# Mutating an antibody Fv against an aldehyde dehydrogenase

The target was an aldehyde dehydrogenase from Beijerinckiaceae, possibly a single domain of it.

Target sequence: MAEKRVVDEGNQDDMGRILGYYVYADTEIWFEDDKVSRKDGPAVITPDGVERYYVNGKEITVEVRDFFAEHRWNPKKALSTPEKVAAFQEKFCK

Starting Fv (heavy chain H: and light chain L:, each numbered sequentially): VH: QVQLQESGAEVMKPGASVKISCKATGYTFTDNFMEWMKQRPGGGLEYIGEILTNLGVAYYNEKFKGKATFTADTSSNTAYMQLSSLTSEDSAVYYCARRYRKDAYWGQGTTLTVSS VL: DIELTQSPATLSVTPGDSVSLSCRASQSVGKSLHWYQQKSHEPPRLLIKYTSNLASGIPSRFSGSGSGTDFTLSINSVETEDFGMYFCGQTLRFPITFGGGTKLEIK

The predicted pose of the binder on its target:
């Protein structure tokens, strides 16, 4: 089960080192097995709502957006049902 | 070796537009941040904004919305900043810069002079 | 936007002197305050990241301290190559903002 952490003034340096770039306060990041990872949604959400996808520590945002486009899923609701989540996991989480 | 190479100095008239380029070498564009800064002569640095180059998503400092537009071409590893409706207040050195893990990398700067 | 105020604007010193440069933020930036050096006709160079961590290749005579709103860059025994401009910058909150700079010049 992925655990959400929120970037604040106390952890920003640690989060930036893990991601490889600066992350602003109020960024939400999901972790599983000590890696940036989320299997039922975006793993990084910026304060202005940009969504980035990671599984097992690897960013797959472009691949995921291509997958959503291929299935003609609305990116804002792409993983809104168990069926869509299962398809996502079959494609990216094996 | 990471290197950011900017386009050459520009002299422009008021009201024109200019497009500054920033070509990245020595890393893959998939790390995907390019930041832009402005520095007036003898002055401090101003952050214009940044672009996530693989996503085409740009973040603009409110001060520069409508003035600056960021684009990127991943096939050529080049980021672009267009400045519109130029005035003398736009005369400055412009830097592209990259946040990358533990370090920062800056281009050599592009000097823009806007005069009649 | 978080405003960063640097003081003094100019600091005239002799090589070998030790100096401290101040940066104050209009609201807390935690430890997300960085220091940059800029010599004439060059882009800025990162000196210290996250308040106190020296960047790669930066001499140990540079050090940083502070937290929240009040930060200091210290140079122990200034060398001739240290003269130039020094900027602080914060990255906790968008937009990234910079101080107005302190010029370190030879007396």
């Amino acid at each position: 089960m992925a655990e959400k952490r929120v970037v604040d003034e106390g952890n920003q340096d640690d989060m930036g080192r893990i991601l490889g770039y600066y992350v602003y306060a109020d960024t939400e990041i999901w972790f599983e097995d000590d890696k940036v990872s989320r299997k039922d949604g975006p793993a990084v959400i910026t304060p202005d709502g940009v969504e980035r996808y990671y599984v097992n520590g690897k960013e797959i945002t472009v691949e995921v957006r291509d997958f959503f486009a291929e299935h003609r899923w609305n990116p804002k609701k792409a993983l809104s049902t168990p069926e869509k989540v299962a398809a996502f996991q079959e494609k990216f989480c094996k | 070796q990471v290197q950011l190479q900017e386009s050459g100095a520009e002299v422009m008239k008021p009201g024109a537009s200019v497009k500054i380029s920033c070509k990245a070498t020595g890393y893959t564009f998939t790390d995907n941040f390019m930041e832009w800064m402005k520095q007036r002569p003898g002055g401090g640095l101003e952050y214009i904004g940044e672009i996530l180059t693989n996503l085409g998503v740009a973040y603009y400092n409110e001060k520069f919305k409508g003035k600056a537009t960021f684009t990127a071409d991943t096939s050529s590893n080049t980021a672009y900043m267009q400045l519109s409706s130029l005035t003398s207040e736009d005369s400055a050195v412009y830097y592209c810069a990259r946040r990358y893990r533990k370090d920062a990398y800056w281009g050599q700067g592009t000097t823009l002079t806007v005069s009649s | 936007d978080i405003e960063l105020t640097q003081s003094p604007a100019t600091l005239s010193v002799t090589p070998g002197d030790s100096v401290s440069l101040s940066c104050r933020a209009s609201q807390s930036v935690g430890k997300s305050l960085h220091w940059y050096q800029q010599k004439s006709h060059e882009p800025p160079r990162l000196l210290i990241k996250y308040t106190s961590n020296l960047a790669s290749g930066i001499p140990s005579r540079f050090s940083g301290s502070g937290s929240g709103t009040d930060f200091t860059l210290s140079i122990n025994s200034v060398e001739t190559e240290d003269f130039g401009m020094y900027f602080c910058g914060q990255t906790l909150r968008f937009p990234i903002t910079f101080g107005g700079g302190t010029k370190l010049e030879i007396k």

All structures and binding effects came from computation rather than measurement.

## Design 1

L:G30D with L:L92F ranked far lower than the starting Fv, which remained the incumbent. The backbone of L:G30 had hydrogen-bonded to target E9 (target residues carry no prefix). L:L92, in CDR-L3, had rested against E9, Q12 and A25, sharing a backbone hydrogen bond with A25. The mutant could not be placed reliably on the target. Aspartate may have repelled E9, or phenylalanine may have been too bulky.

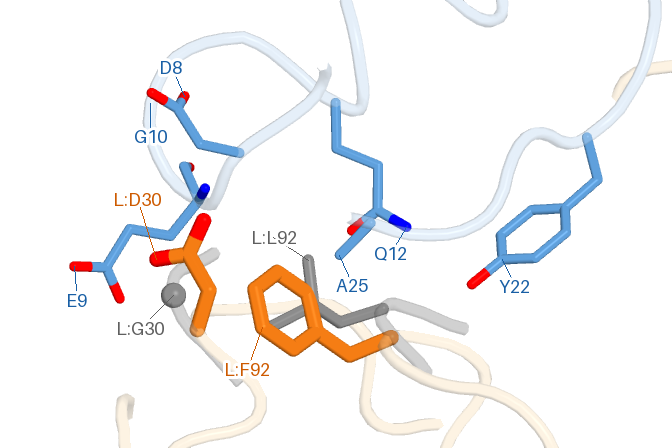
L:G30D and L:L92F near E9, Q12 and A25, with old side chains gray, new ones orange and target residues blue. Here and below, any dashes link polar atoms that lie close in one sampled model; the text follows the consensus of the predictions, so the two can differ.

## Design 2

L:Y50R and L:I96F together were predicted to diminish binding greatly. L:Y50, in CDR-L2, had lain against D13, while L:I96 had only grazed Y24. Arginine near an aspartate might seem attractive, but no dependable binding arrangement emerged, leaving no new contacts to explain the loss.

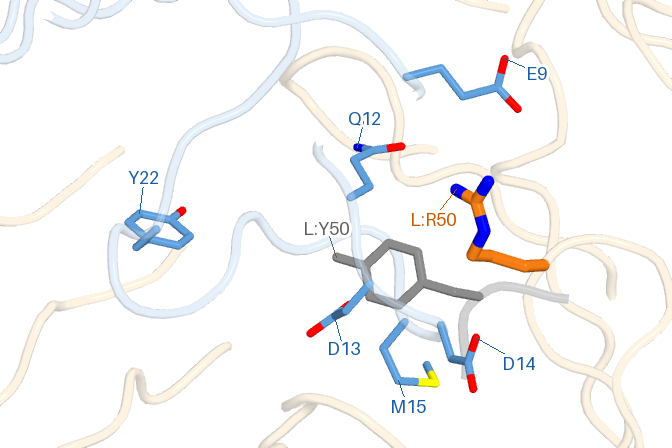
L:Y50R beside Q12, D13 and D14.

## Design 3

With H:Y59M and H:Y100S, predicted affinity increased, and this design became the incumbent. In CDR-H2, methionine kept the tyrosine's contact with D48 but gave up V50. In CDR-H3, H:Y100 had brushed G20, and serine made no lasting contact. Neighbouring H:R101 gained a salt bridge to D13 and contact with R17, so removing a large ring may have let the loop settle against that target helix.

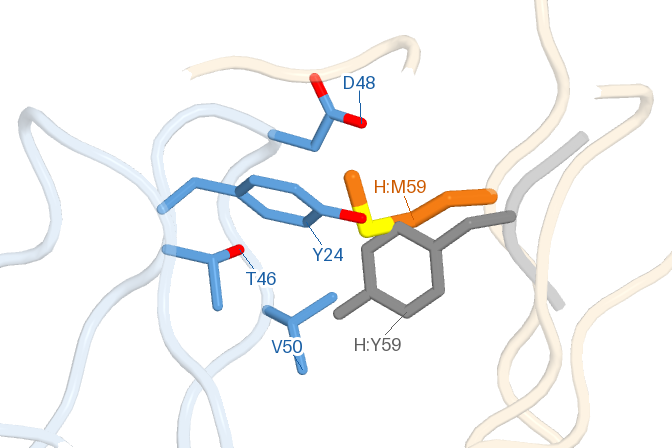
H:Y59M among Y24, D48 and V50.

## Design 4

Combining H:R99L with L:G30I gave a large predicted loss. H:R99 had leaned on Y22, whereas leucine found no steady partner. L:G30 had lightly touched E9 in the incumbent, and isoleucine instead skimmed Y22, with the Fv in a different pose. Either the loss of a long, charged side chain or the added bulk in CDR-L1 could have displaced it.

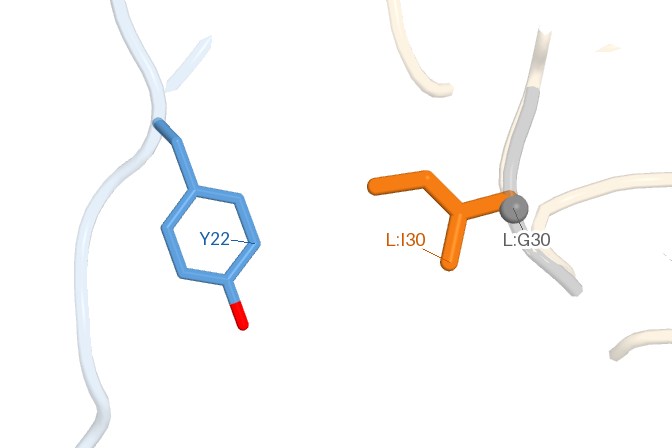
L:G30I near Y22, with the old binder laid onto the new pose.

## Design 5

The reversion H:M59Y was predicted to bind much more weakly than the incumbent. Tyrosine kept D48 and recovered V50, so the contacts did not explain the drop. This single mutation did show that methionine was preferred here when H:S100 was present, perhaps because a flexible chain fitted beside D48 more easily than a rigid ring.

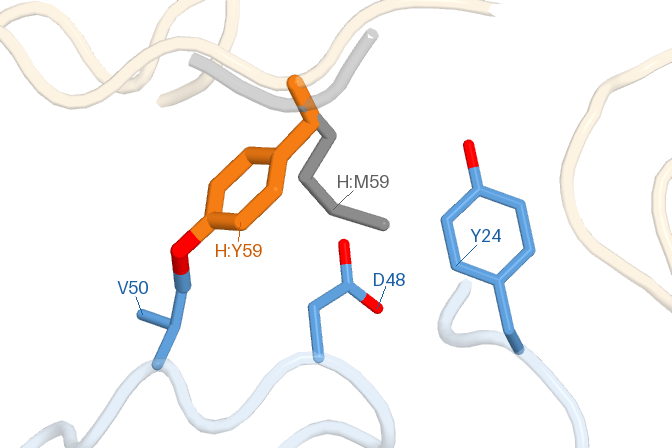
H:M59Y beside D48 and V50.

## Design 6

H:L55Y, in CDR-H2, ranked lower. Leucine had nestled against T61 and R65, a turn apart on a target helix, whereas tyrosine met V62 instead. The branched aliphatic side chain probably matched the threonine methyl group and arginine stem better, and H:L55 stayed.

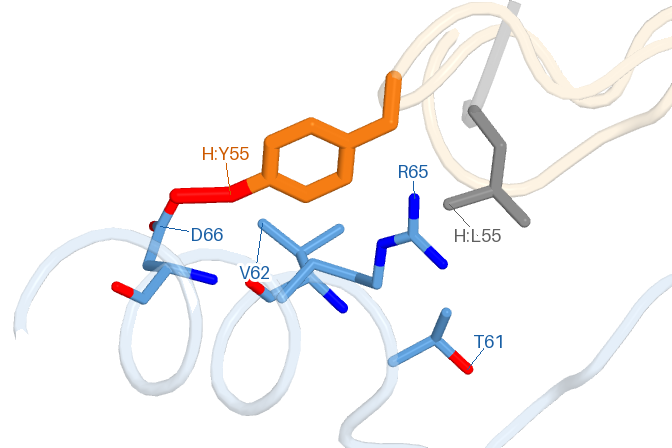
H:L55Y alongside T61, V62 and R65.

## Design 7

Predicted affinity decreased sharply with L:S28W and L:F94V. Tryptophan lay against E9 but lost the hydrogen bond that serine had made to it. Valine still reached Y24, as phenylalanine had, and the pose shifted. The missing polar bond and the smaller surface offered to Y24 were both plausible causes.

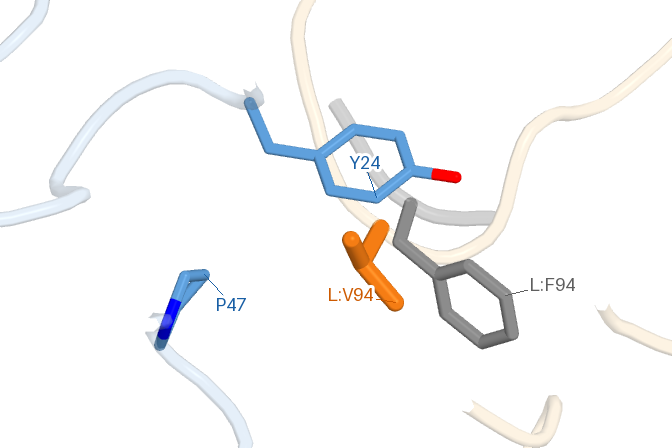
L:F94V near Y24 and P47.

## Design 8

H:V57Y plus L:F94L was predicted to bind more weakly. H:V57 had scarcely reached V50 and R65, while tyrosine pressed against both and against E51. Leucine retained Y24, and contacts formed between H:M59 and V50 and between L:I96 and Y24. The broader interface brought no net benefit, possibly because Y24 preferred an aromatic partner, although the tyrosine could also have been costly.

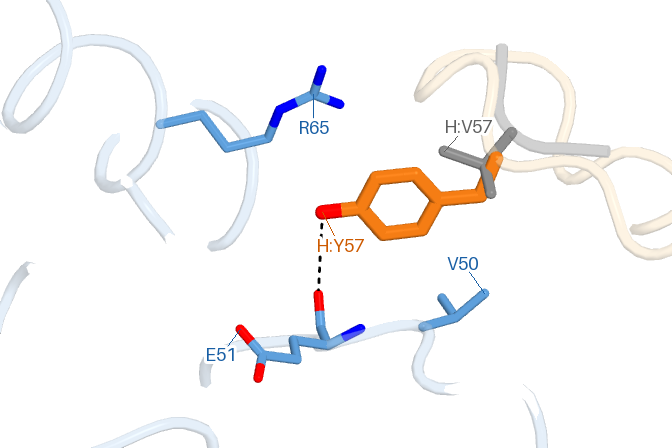
H:V57Y beside V50, E51 and R65.

## Design 9

H:N32M and L:L92S produced a predicted loss. H:N32 had made glancing contact with Y21, and methionine held no stable contact. Serine preserved the backbone bond to A25 and hydrogen-bonded to Q12, but lost leucine's packing against E9, Q12 and A25. Elsewhere, H:L55 picked up V62 and H:R101 picked up Y21. The new polar bonds may not have repaid the surface that leucine had covered.

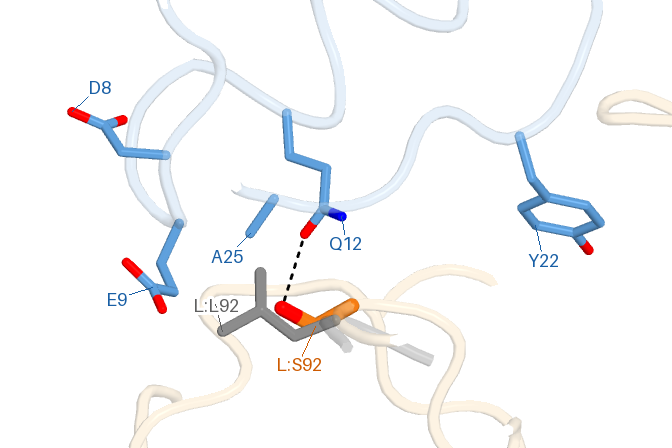
L:L92S among E9, Q12 and A25.

## Design 10

H:F33P with H:R99K was predicted to boost binding, and both mutations were carried forward. H:F33, in CDR-H1, had only skimmed Y22, whereas proline sat against Y21. Lysine kept arginine's contact with Y22, added Y21 and donated a hydrogen bond to the Y22 backbone. H:R101 also reached Y21 and H:N54 bonded to E59, while H:L52 left R52. A closer fit around the adjacent tyrosines likely helped, though neither mutation could be credited alone.

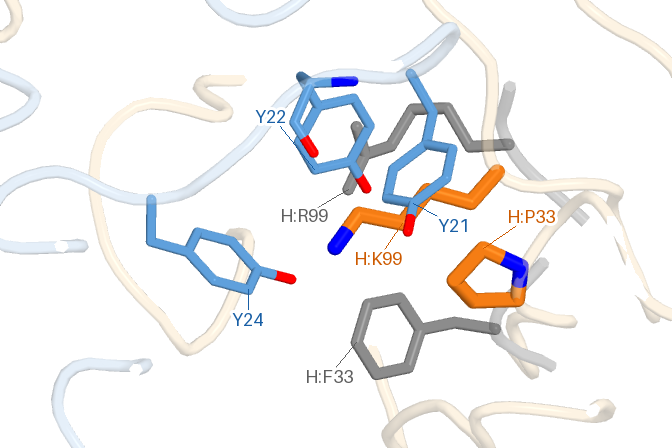
H:F33P and H:R99K near Y21, Y22 and Y24.

## Design 11

The pair H:E35S and L:F94Y ranked lower than the new incumbent. H:E35 had hydrogen-bonded to Y22, and the shorter serine no longer engaged the target. L:Y94 stayed against Y24. Although H:R101 and L:T91 gained interactions with Y22, H:P33 and H:K99 both lost Y21, and H:N54 lost its bond to E59. Glutamate may have helped organize this region, but an effect of the added hydroxyl on L:Y94 could not be excluded.

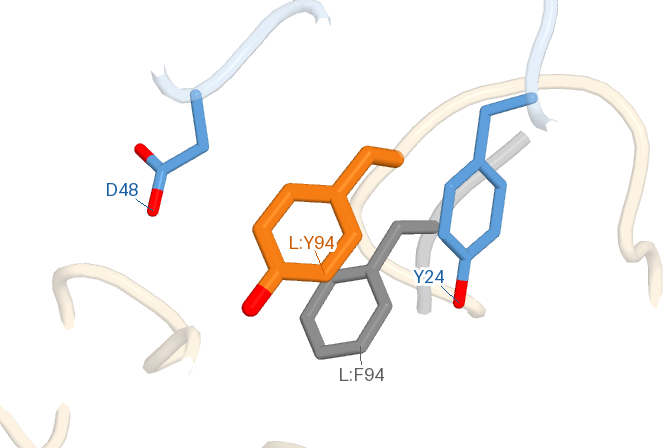
L:F94Y beside Y24 and D48.

## Design 12

Introducing H:P33L and H:M59A greatly decreased predicted affinity. Leucine still met Y21, but alanine hardly reached D48, where methionine had rested. H:K99 lost Y21 and its bond to the Y22 backbone, and H:N54 lost E59, while H:L52 regained R52. Alanine probably left a gap, and leucine may have crowded the lysine out of position.

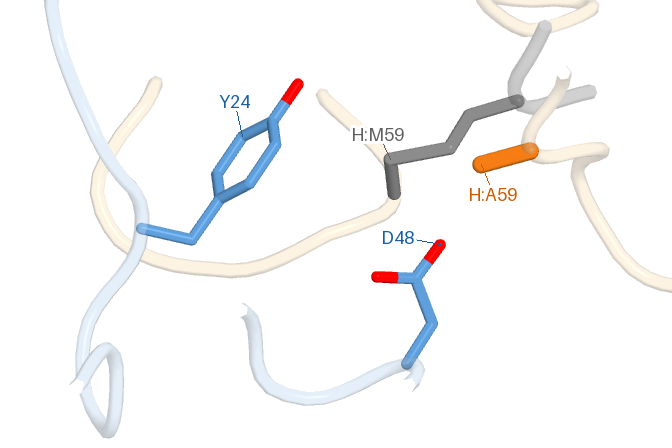
H:M59A near Y24 and D48.

## Design 13

L:L92P alone was predicted to diminish binding. Proline kept E9, Q12 and the backbone bond to A25, but no longer fitted snugly against A25. The hydrogen bond from L:S28 to E9 also disappeared. As with serine at this position, a more compact residue seemed unable to cover the whole patch that leucine spanned.

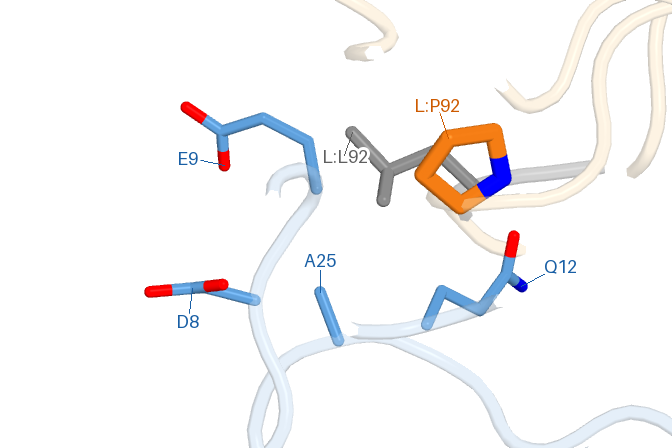
L:L92P among E9, Q12 and A25.

## Design 14

H:S100T left predicted affinity essentially unchanged, and the incumbent kept serine. Both residues made only faint contact with Y21 and Y22, with threonine also grazing G20. The extra methyl group apparently had little to engage.

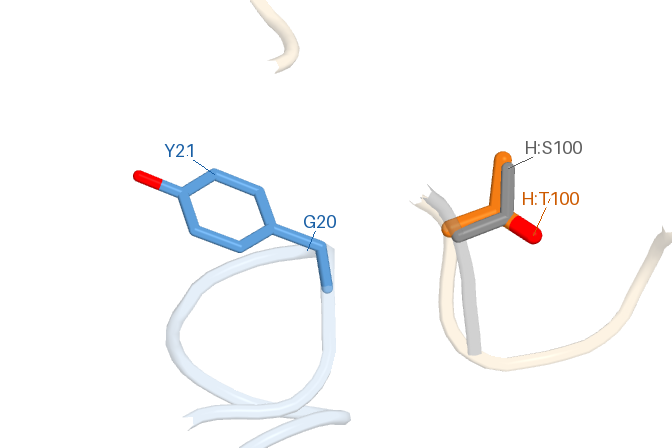
H:S100T near G20 and Y21.

## Design 15

H:R101Q was predicted to bind more tightly and became the incumbent. Arginine had formed a salt bridge with D13 while lying along G16, R17 and Y21. Glutamine kept that packing and replaced the salt bridge with hydrogen bonds to the D13 side chain and the backbones of D13 and Y22. Q12 also gained contact with L:Y50 and a hydrogen bond from L:T91. An amide, able both to donate and to accept hydrogen bonds, probably suited this site better, and it avoided placing positive charge beside R17.

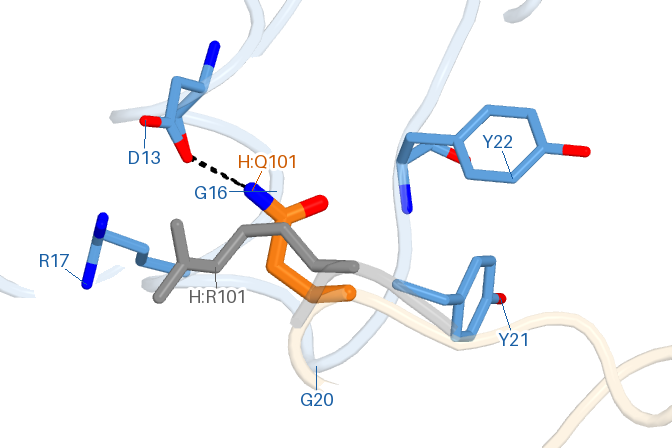
H:R101Q among D13, G16, R17, Y21 and Y22.

## The best design

Design 15 was the best overall, carrying H:F33P, H:Y59M, H:R99K, H:Y100S and H:R101Q with an unchanged light chain. It ranked far higher than the starting Fv, and its interface was modelled with confidence.

Final Fv: VH: QVQLQESGAEVMKPGASVKISCKATGYTFTDNPMEWMKQRPGGGLEYIGEILTNLGVAMYNEKFKGKATFTADTSSNTAYMQLSSLTSEDSAVYYCARKSQKDAYWGQGTTLTVSS VL: DIELTQSPATLSVTPGDSVSLSCRASQSVGKSLHWYQQKSHEPPRLLIKYTSNLASGIPSRFSGSGSGTDFTLSINSVETEDFGMYFCGQTLRFPITFGGGTKLEIK

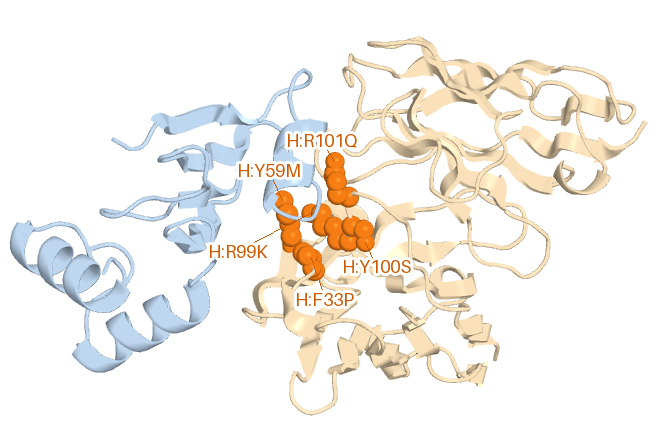
The whole final complex, with the target pale blue, the binder pale orange and the side chains that differ from the start as orange spheres.

## What this target wanted from a binder

The predictions favored a close fit around Y21, Y22 and the nearby helix, supported by hydrogen bonds to the target backbone. That meant a neutral amide at H:101, proline at H:33 paired with lysine at H:99, and probably a glutamate at H:35 long enough to reach Y22. In CDR-H2 they favored nonaromatic hydrophobic residues: methionine at H:59 against D48, and leucine at H:55 against T61 and R65. H:100 accepted serine or threonine.

On the light chain, the preferred designs kept leucine at L:92 across E9, Q12 and A25, small residues at L:28 and L:30 for hydrogen bonding to E9, tyrosine at L:50 beside D13, and phenylalanine at L:94 against Y24. Apart from L:92, that evidence came only from paired mutations. The hydrogen bonds from H:E50 to Y24 and L:S32 to Q12, and the salt bridge from L:R93 to D26, were present at both start and finish but went untested.

The predictions argued against tyrosine at H:55 or H:59 and against shortening L:92, and more tentatively against bulk or negative charge near E9. They did not reliably reward extra contacts or opposite charges, and appeared to favor side chains whose shape and hydrogen bonding matched the local surface.